The starting design is a 77-residue minibinder that lays its first helix across a mostly helical surface of the ribonuclease VapC from Caulobacter. Every structure and outcome described here is computed rather than measured.

Target sequence: MSLSFDTCVLIDILRGRRPEFREQLRLLLVDETPLHLCTFAFHELMYGVEISARPNFQRERALEVCGFFKMADWTIDDAWATARLRTELRGRGQPIGAIDALVAGQALARGWTLVTSNVREFARVEGLDIQDWSRP

Starting binder: MPSKKLLQYEVLMVKRYSDDYNATDDPGEKAAFAEEAKVVLRYLARAFGKDPDAVEGKGIEELAAMGADYEKLVEAQ

Predicted complex (target, then binder):
Amino acid sequence: MSLSFDTCVLIDILRGRRPEFREQLRLLLVDETPLHLCTFAFHELMYGVEISARPNFQRERALEVCGFFKMADWTIDDAWATARLRTELRGRGQPIGAIDALVAGQALARGWTLVTSNVREFARVEGLDIQDWSRP
Amino acid sequence: MPSKKLLQYEVLMVKRYSDDYNATDDPGEKAAFAEEAKVVLRYLARAFGKDPDAVEGKGIEELAAMGADYEKLVEAQ
Repeated sequence: MSLSFDTCVLIDILRGRRPEFREQLRLLLVDETPLHLCTFAFHELMYGVEISARPNFQRERALEVCGFFKMADWTIDDAWATARLRTELRGRGQPIGAIDALVAGQALARGWTLVTSNVREFARVEGLDIQDWSRP
Repeated sequence: MPSKKLLQYEVLMVKRYSDDYNATDDPGEKAAFAEEAKVVLRYLARAFGKDPDAVEGKGIEELAAMGADYEKLVEAQ
């Protein structure tokens, strides 16, 4: 099982607001579970860092946590999967945010399970495997 | 011996709990972050055959320094 992480989970790990997320990540590292981070989720994280009050401090912290993930570059296969899921959601009148669609599309293309605390948004995506961290 | 990647994560968590301690004004949150740092340091102590009780009575600055010492041991693997 390979996992891809939504930006919101990484933010909570960095802030320490959800200490259970740090323990869950620790357990995944014990199990040597493959951990991935979509470059668009990385972009969202680093944008938040660059606009923060202390960007140099926050950048170091963010990059250290990201070092436990394999960066997943955007590819043509990811683009095909994303286009299909967006077309399906548009047809049902249930659009999701643009960045969320890119992250979900990559997870679909790669057969990865998406770790998120925003399950309602991603549950709209047919065929996407979700690991829900909003509740224990 | 735990994997180097896991040990690197544990060392990183000591740094994060120390940062969290310094970022809050709430004494209850400070105490909780210090206890989390101690839990991680006890784990590191056991992994390297050191005294897990060395954390007792230590302030956050001393706990952070212990984490930095463990970082050197982890990176020497």

At one end of the helix, binder K5, L6, Q8 and L12 gather around a hydrophobic patch formed by target L29, V30, V65 and F68. Binder Y9 sits among them and hydrogen-bonds to the backbone of target R22. Salt bridges join binder E10 to target R26, binder K15 and R16 to target E64, binder D19 to target R61, and binder D20 to target R22.

Each step makes substitutions in the reference, the best design so far, and is compared with it.

## Step 1: Aromatic side chains

Say we put K5F+L6W+L12W+D19Y into the binder. Gain, loss, or no real change? A large predicted loss. The variant cannot be placed reliably on the target. The rings may crowd the hydrophobic patch, and tyrosine lacks the charge that paired with target R61, but no single substitution can be blamed.

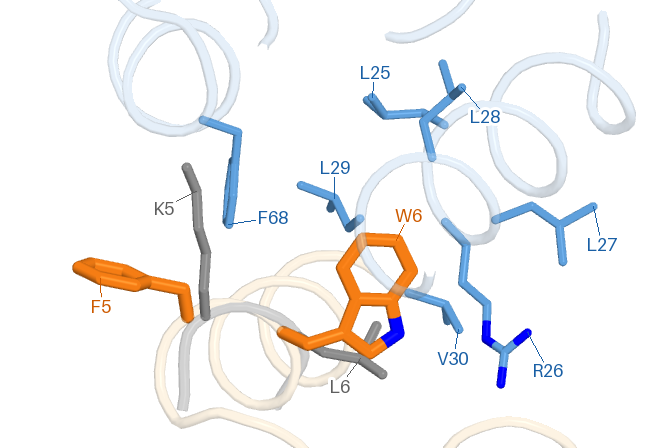
L6W and K5F overlaid on the reference pose near target L29, V30 and F68, with old side chains gray, new ones orange and target residues blue. Each close-up shows one of several predicted models, with close polar atoms joined by dashes; the text follows the consensus of the predictions, so the two can differ.

## Step 2: Isoleucine at position 5

Is K5I beneficial, detrimental, or neutral? Detrimental, by prediction. Lysine lies against target L29 and F68, whereas isoleucine reaches only F68, and binder Y17 also loses touch with target R22. Lysine's long hydrocarbon stem may span this patch better than a short, branched side chain.

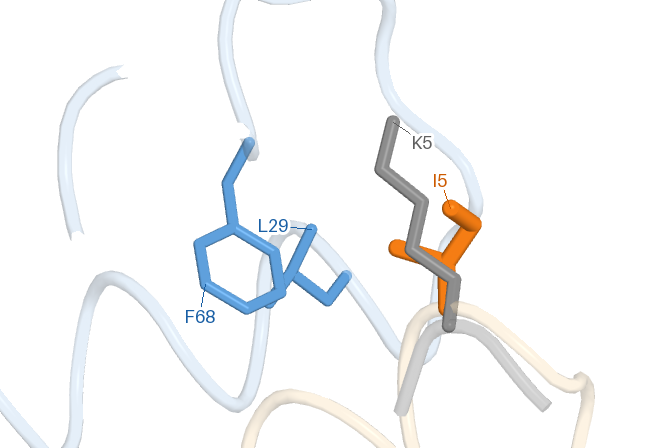
K5I beside target L29 and F68.

## Step 3: Branches and amides

What would you expect from K5I+Y9V+R16Q+D20N? Expect much weaker binding, with no dependable bound structure. Besides repeating K5I, this removes the ring that nestled among target L25, R26, L29 and F68, and the charges that paired with target E64 and R22. Their separate costs are unknown.

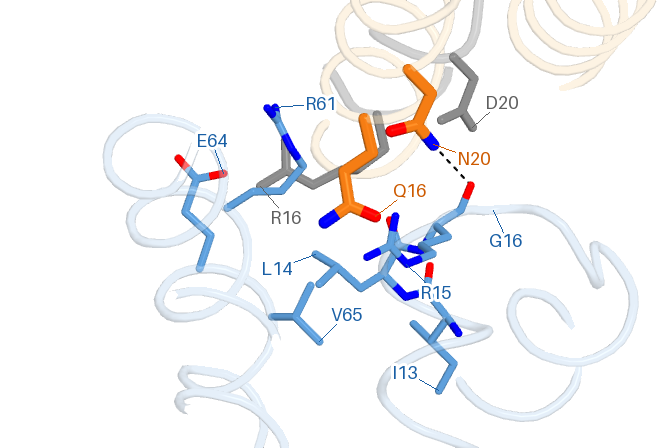
R16Q and D20N near target L14, R15, R61 and E64.

## Step 4: Leucine at position 13

Suppose we make M13L. Does binding rise, fall, or hold? It is predicted to hold about level. Both side chains rest against target R22, so either hydrophobic residue seems adequate beside the arginine's stem. The reference keeps methionine.

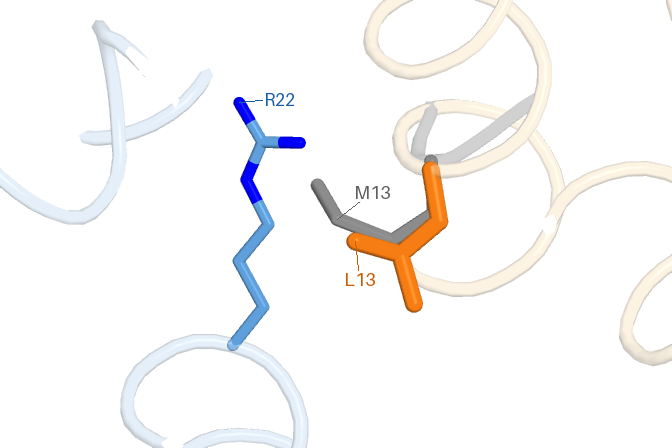
M13L beside target R22.

## Step 5: Leucine at position 8

Would you call Q8L helpful, harmful, or neutral? Harmful, in the prediction. Leucine touches target F68 just as glutamine does, but contacts shift elsewhere. Binder R16 loses its salt bridge to target E64, moves its hydrogen bond from the backbone of target R61 to that of L14, and approaches the positive R22. Binder Y17 leaves that same arginine. This rearrangement may explain the cost.

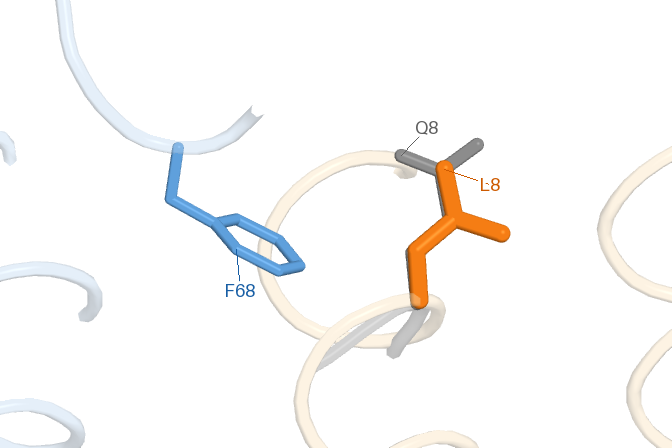
Q8L beside target F68.

## Step 6: Polar groups along the helix

What should happen with Q8D+Y9F+E10M+K15Q? Expect binding to weaken sharply. No convincing complex emerges. Phenylalanine lacks tyrosine's hydroxyl, the likely donor to the target R22 backbone, and the charges that paired with target R26 and E64 are gone. Any of the substitutions could contribute.

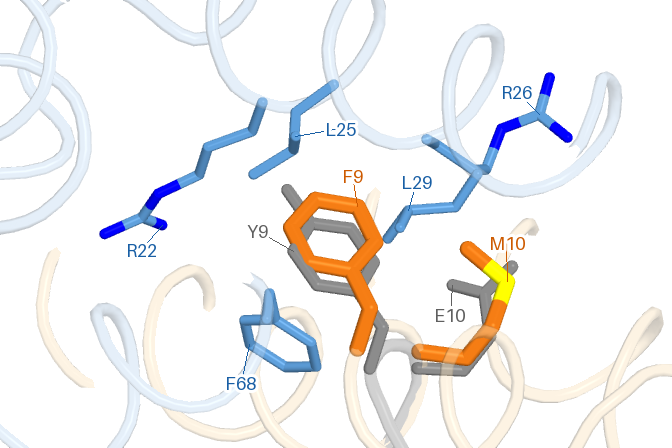
Y9F and E10M among target R22, L25, R26, L29 and F68.

## Step 7: Arginine at position 12

Say we introduce L12R. Gain, loss, or little change? A large computed loss, leaving the binder without a clear placement. Leucine sits against target E64, V65 and F68. Although E64 offers an opposite charge, burying arginine beside the other, nonpolar residues is probably too costly.

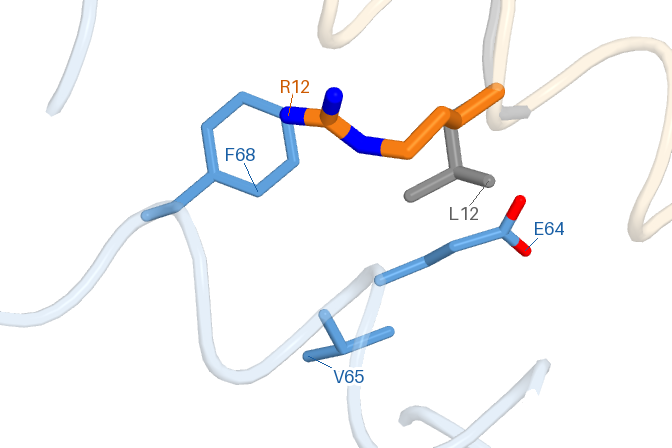
L12R overlaid on the reference pose beside target E64, V65 and F68.

## Step 8: Glutamate at position 23

Which describes A23E: beneficial, detrimental, or neutral? Beneficial, as modelled, and it joins the reference. Alanine has no lasting contact, while glutamate forms a salt bridge with target R54, extending the interface.

Elsewhere, binder L12 slips off target F68. Binder R16 gives up target E64 and the R61 backbone, bonding instead to the L14 backbone near R22. With so much shifting, the new bridge may be only part of the explanation.

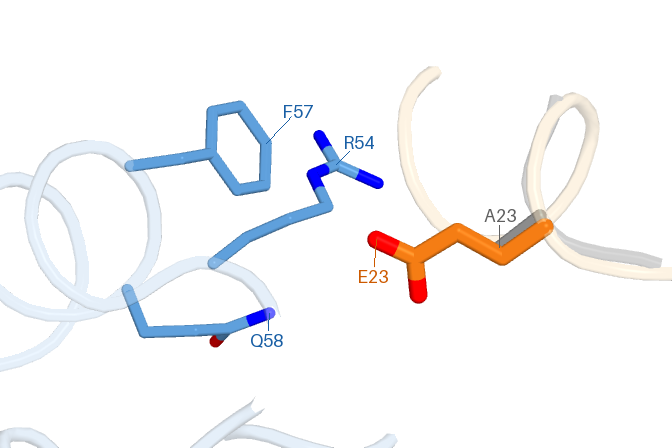
A23E near target R54, F57 and Q58.

## Step 9: Alanine at position 16

What would you expect R16A to do? Expect stronger binding, and the substitution carries forward. Arginine hydrogen-bonds to the backbone of target L14, but sits close to the positive R22 and R61. Alanine only grazes target R22. Relief from charge repulsion plausibly outweighs the lost bond.

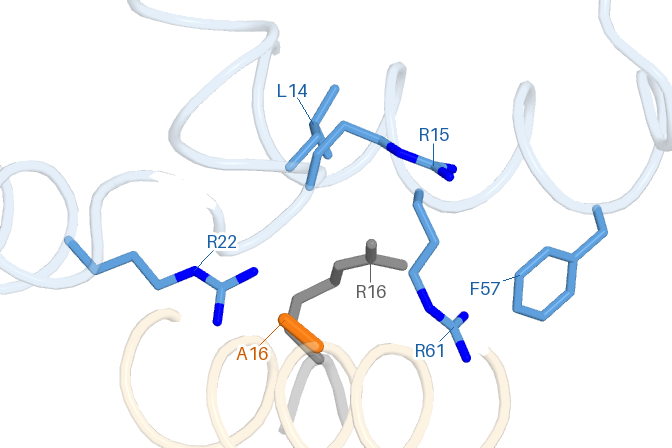
R16A among target L14, R22, F57 and R61.

## Step 10: Positions 3, 12, 13 and 39

Suppose we build S3T+L12F+M13L+V39K. Gain, loss, or no real change? A predicted gain, and all of them enter the reference. Binder F12 keeps leucine's contacts with target E64 and V65 and adds L14 and F68. Binder T3 meets target E32, where serine had no steady partner. Binder L13 stays on target R22, and position 39 remains off the interface. Fuller packing by the ring is an appealing explanation, though its effect is not isolated.

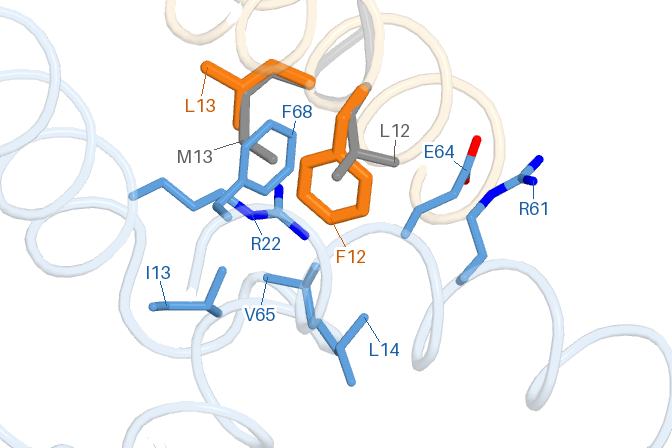
L12F and M13L near target L14, R22, E64, V65 and F68.

## Step 11: Reversing a charge

Is E23K helpful, harmful, or neutral? About neutral in the prediction, so glutamate stays. The salt bridge to target R54 disappears, and lysine finds no stable partner. The contacts do not explain this tolerance, which suggests the bridge is dispensable in this reference.

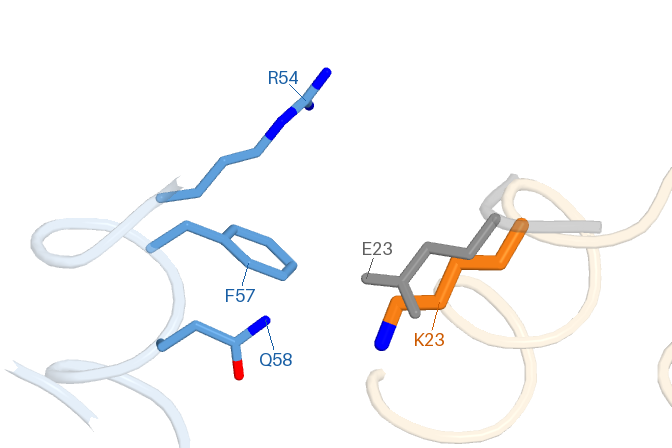
E23K near target R54, F57 and Q58.

## Step 12: Tyrosine at position 6

How should L6Y affect binding? Expect it to weaken. Tyrosine keeps leucine's contact with target V30 and also reaches R26, so the contacts offer no clear reason for the loss. Touching more of the target does not guarantee a better fit.

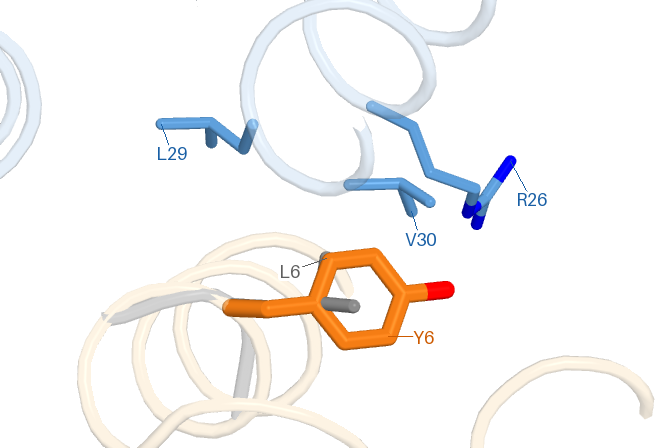
L6Y beside target R26, L29 and V30.

## Step 13: A hydroxyl and the acidic residues

Say we try F12Y+D19G+E23D+E71N. Does binding rise, fall, or hold? It is predicted to fall. Binder Y12 loses target L14, and G19 gives up aspartate's contacts with target F57 and R61. Binder D20 and D23 now pair with R61, while binder K15 stops leaning on it. Binder D23 also keeps target R54, and N71 removes a negative charge near target E64. Lost packing, or glycine's tendency to loosen helices, may outweigh these favorable charge changes.

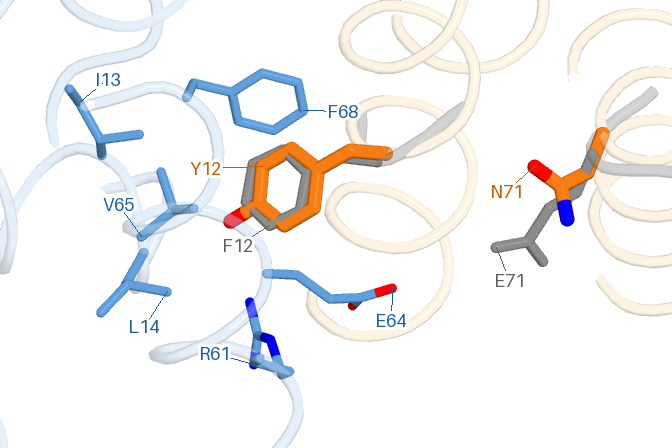
F12Y and E71N near target L14, R61, E64, V65 and F68.

## Step 14: Positions 5, 9, 12 and 23

Beneficial, detrimental, or neutral: which fits K5V+Y9W+F12Q+E23L? Strongly detrimental, as computed, with no trustworthy bound arrangement. Binder K5, Y9 and F12 all touch target F68 in the reference, so changing their size or polarity together may disrupt the hydrophobic center. Leucine also cannot form a salt bridge with target R54.

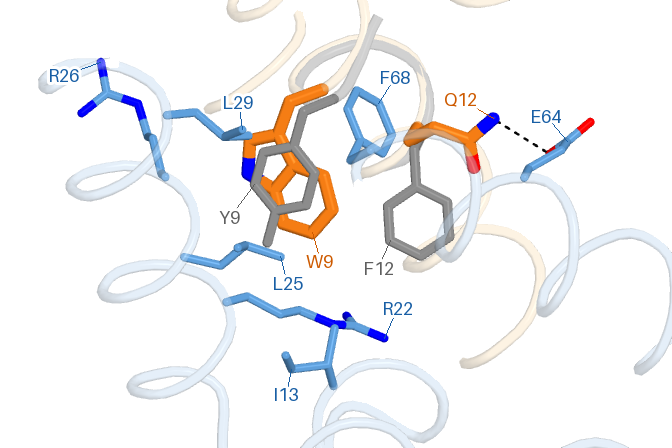
Y9W and F12Q among target R22, L25, L29, E64 and F68.

## Step 15: Asparagine at position 8

What would you expect from Q8N? Expect roughly unchanged binding. The shorter amide still reaches target F68. Alongside Q8L, this hints that a neutral polar residue suits the position despite its aromatic neighbor. The reference keeps glutamine.

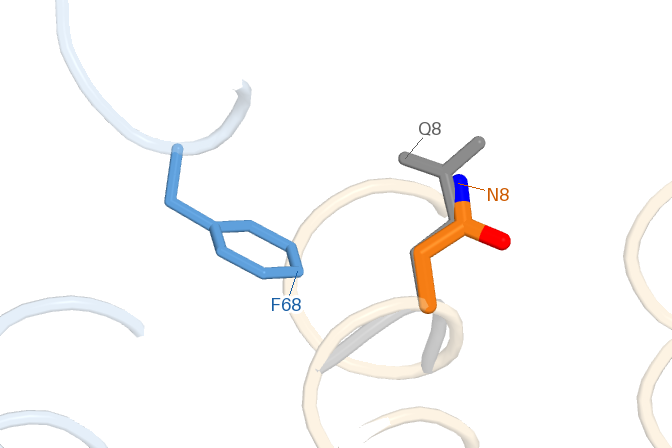
Q8N beside target F68.

## Step 16: Positions 5, 16, 20 and 71

Suppose we add K5M+A16W+D20W+E71H. Gain, loss, or no real change? A large predicted loss. Binder W16 lies against target G16 and R22, while W20 trades the salt bridge with target R22 for contact with R15. Binder M5 keeps target F68 but misses L29, binder F12 loses target L14, and binder H71 has no steady partner. The bulky rings may unseat the helix, though the substitutions cannot be judged separately.

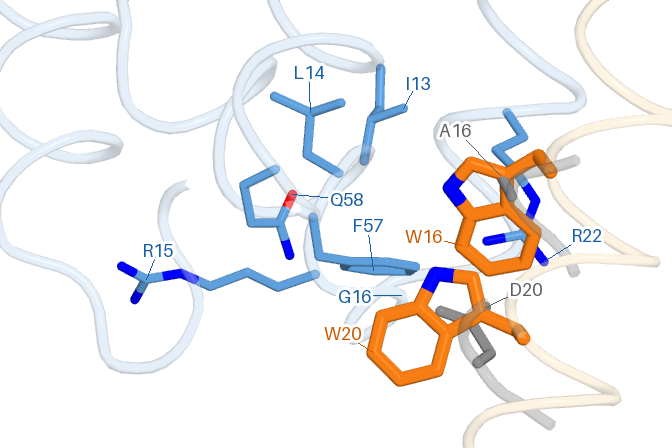
D20W and A16W near target L14, R15, G16 and R22.

## What this target wants

The best design comes from step 10 and carries S3T+L12F+M13L+R16A+A23E+V39K. It is predicted to bind far better than the start, with a confidently modelled interface.

Final binder: MPTKKLLQYEVFLVKAYSDDYNETDDPGEKAAFAEEAKKVLRYLARAFGKDPDAVEGKGIEELAAMGADYEKLVEAQ

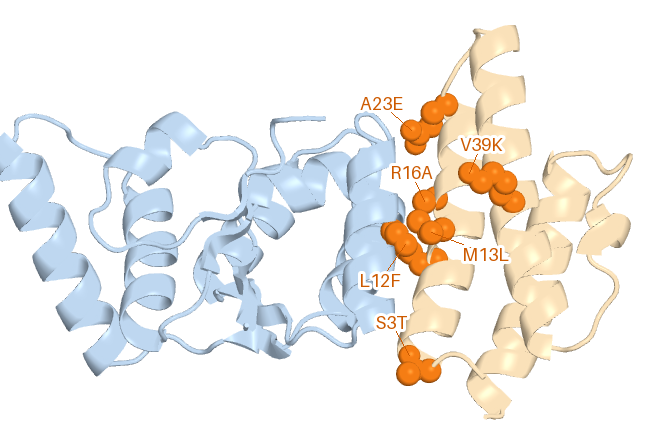
The final complex, with the target pale blue, the binder pale orange and side chains that differ from the start as orange spheres.

The predictions favor a helix with a snug hydrophobic center. Binder Y9 lies among target L25, R26, L29 and F68 while bonding to the R22 backbone, and binder F12 covers target L14, V65 and F68. Around them, the favored binder residues are a long lysine at 5, leucine at 6, a neutral amide at 8, and leucine or methionine at 13.

Facing the target's arginines, the predictions favor small, uncharged alanine over arginine at binder position 16. The best design retains E10, D19 and D20 opposite target R26, R61 and R22, and binder K15 opposite target E64, although these are only ever changed in groups. Binder position 23 accepts glutamate or lysine.

The predictions argue against arginine at binder position 12, isoleucine at 5, tyrosine at 6 and leucine at 8. They also disfavor combinations that strip away salt bridges or crowd several large rings onto the binding face.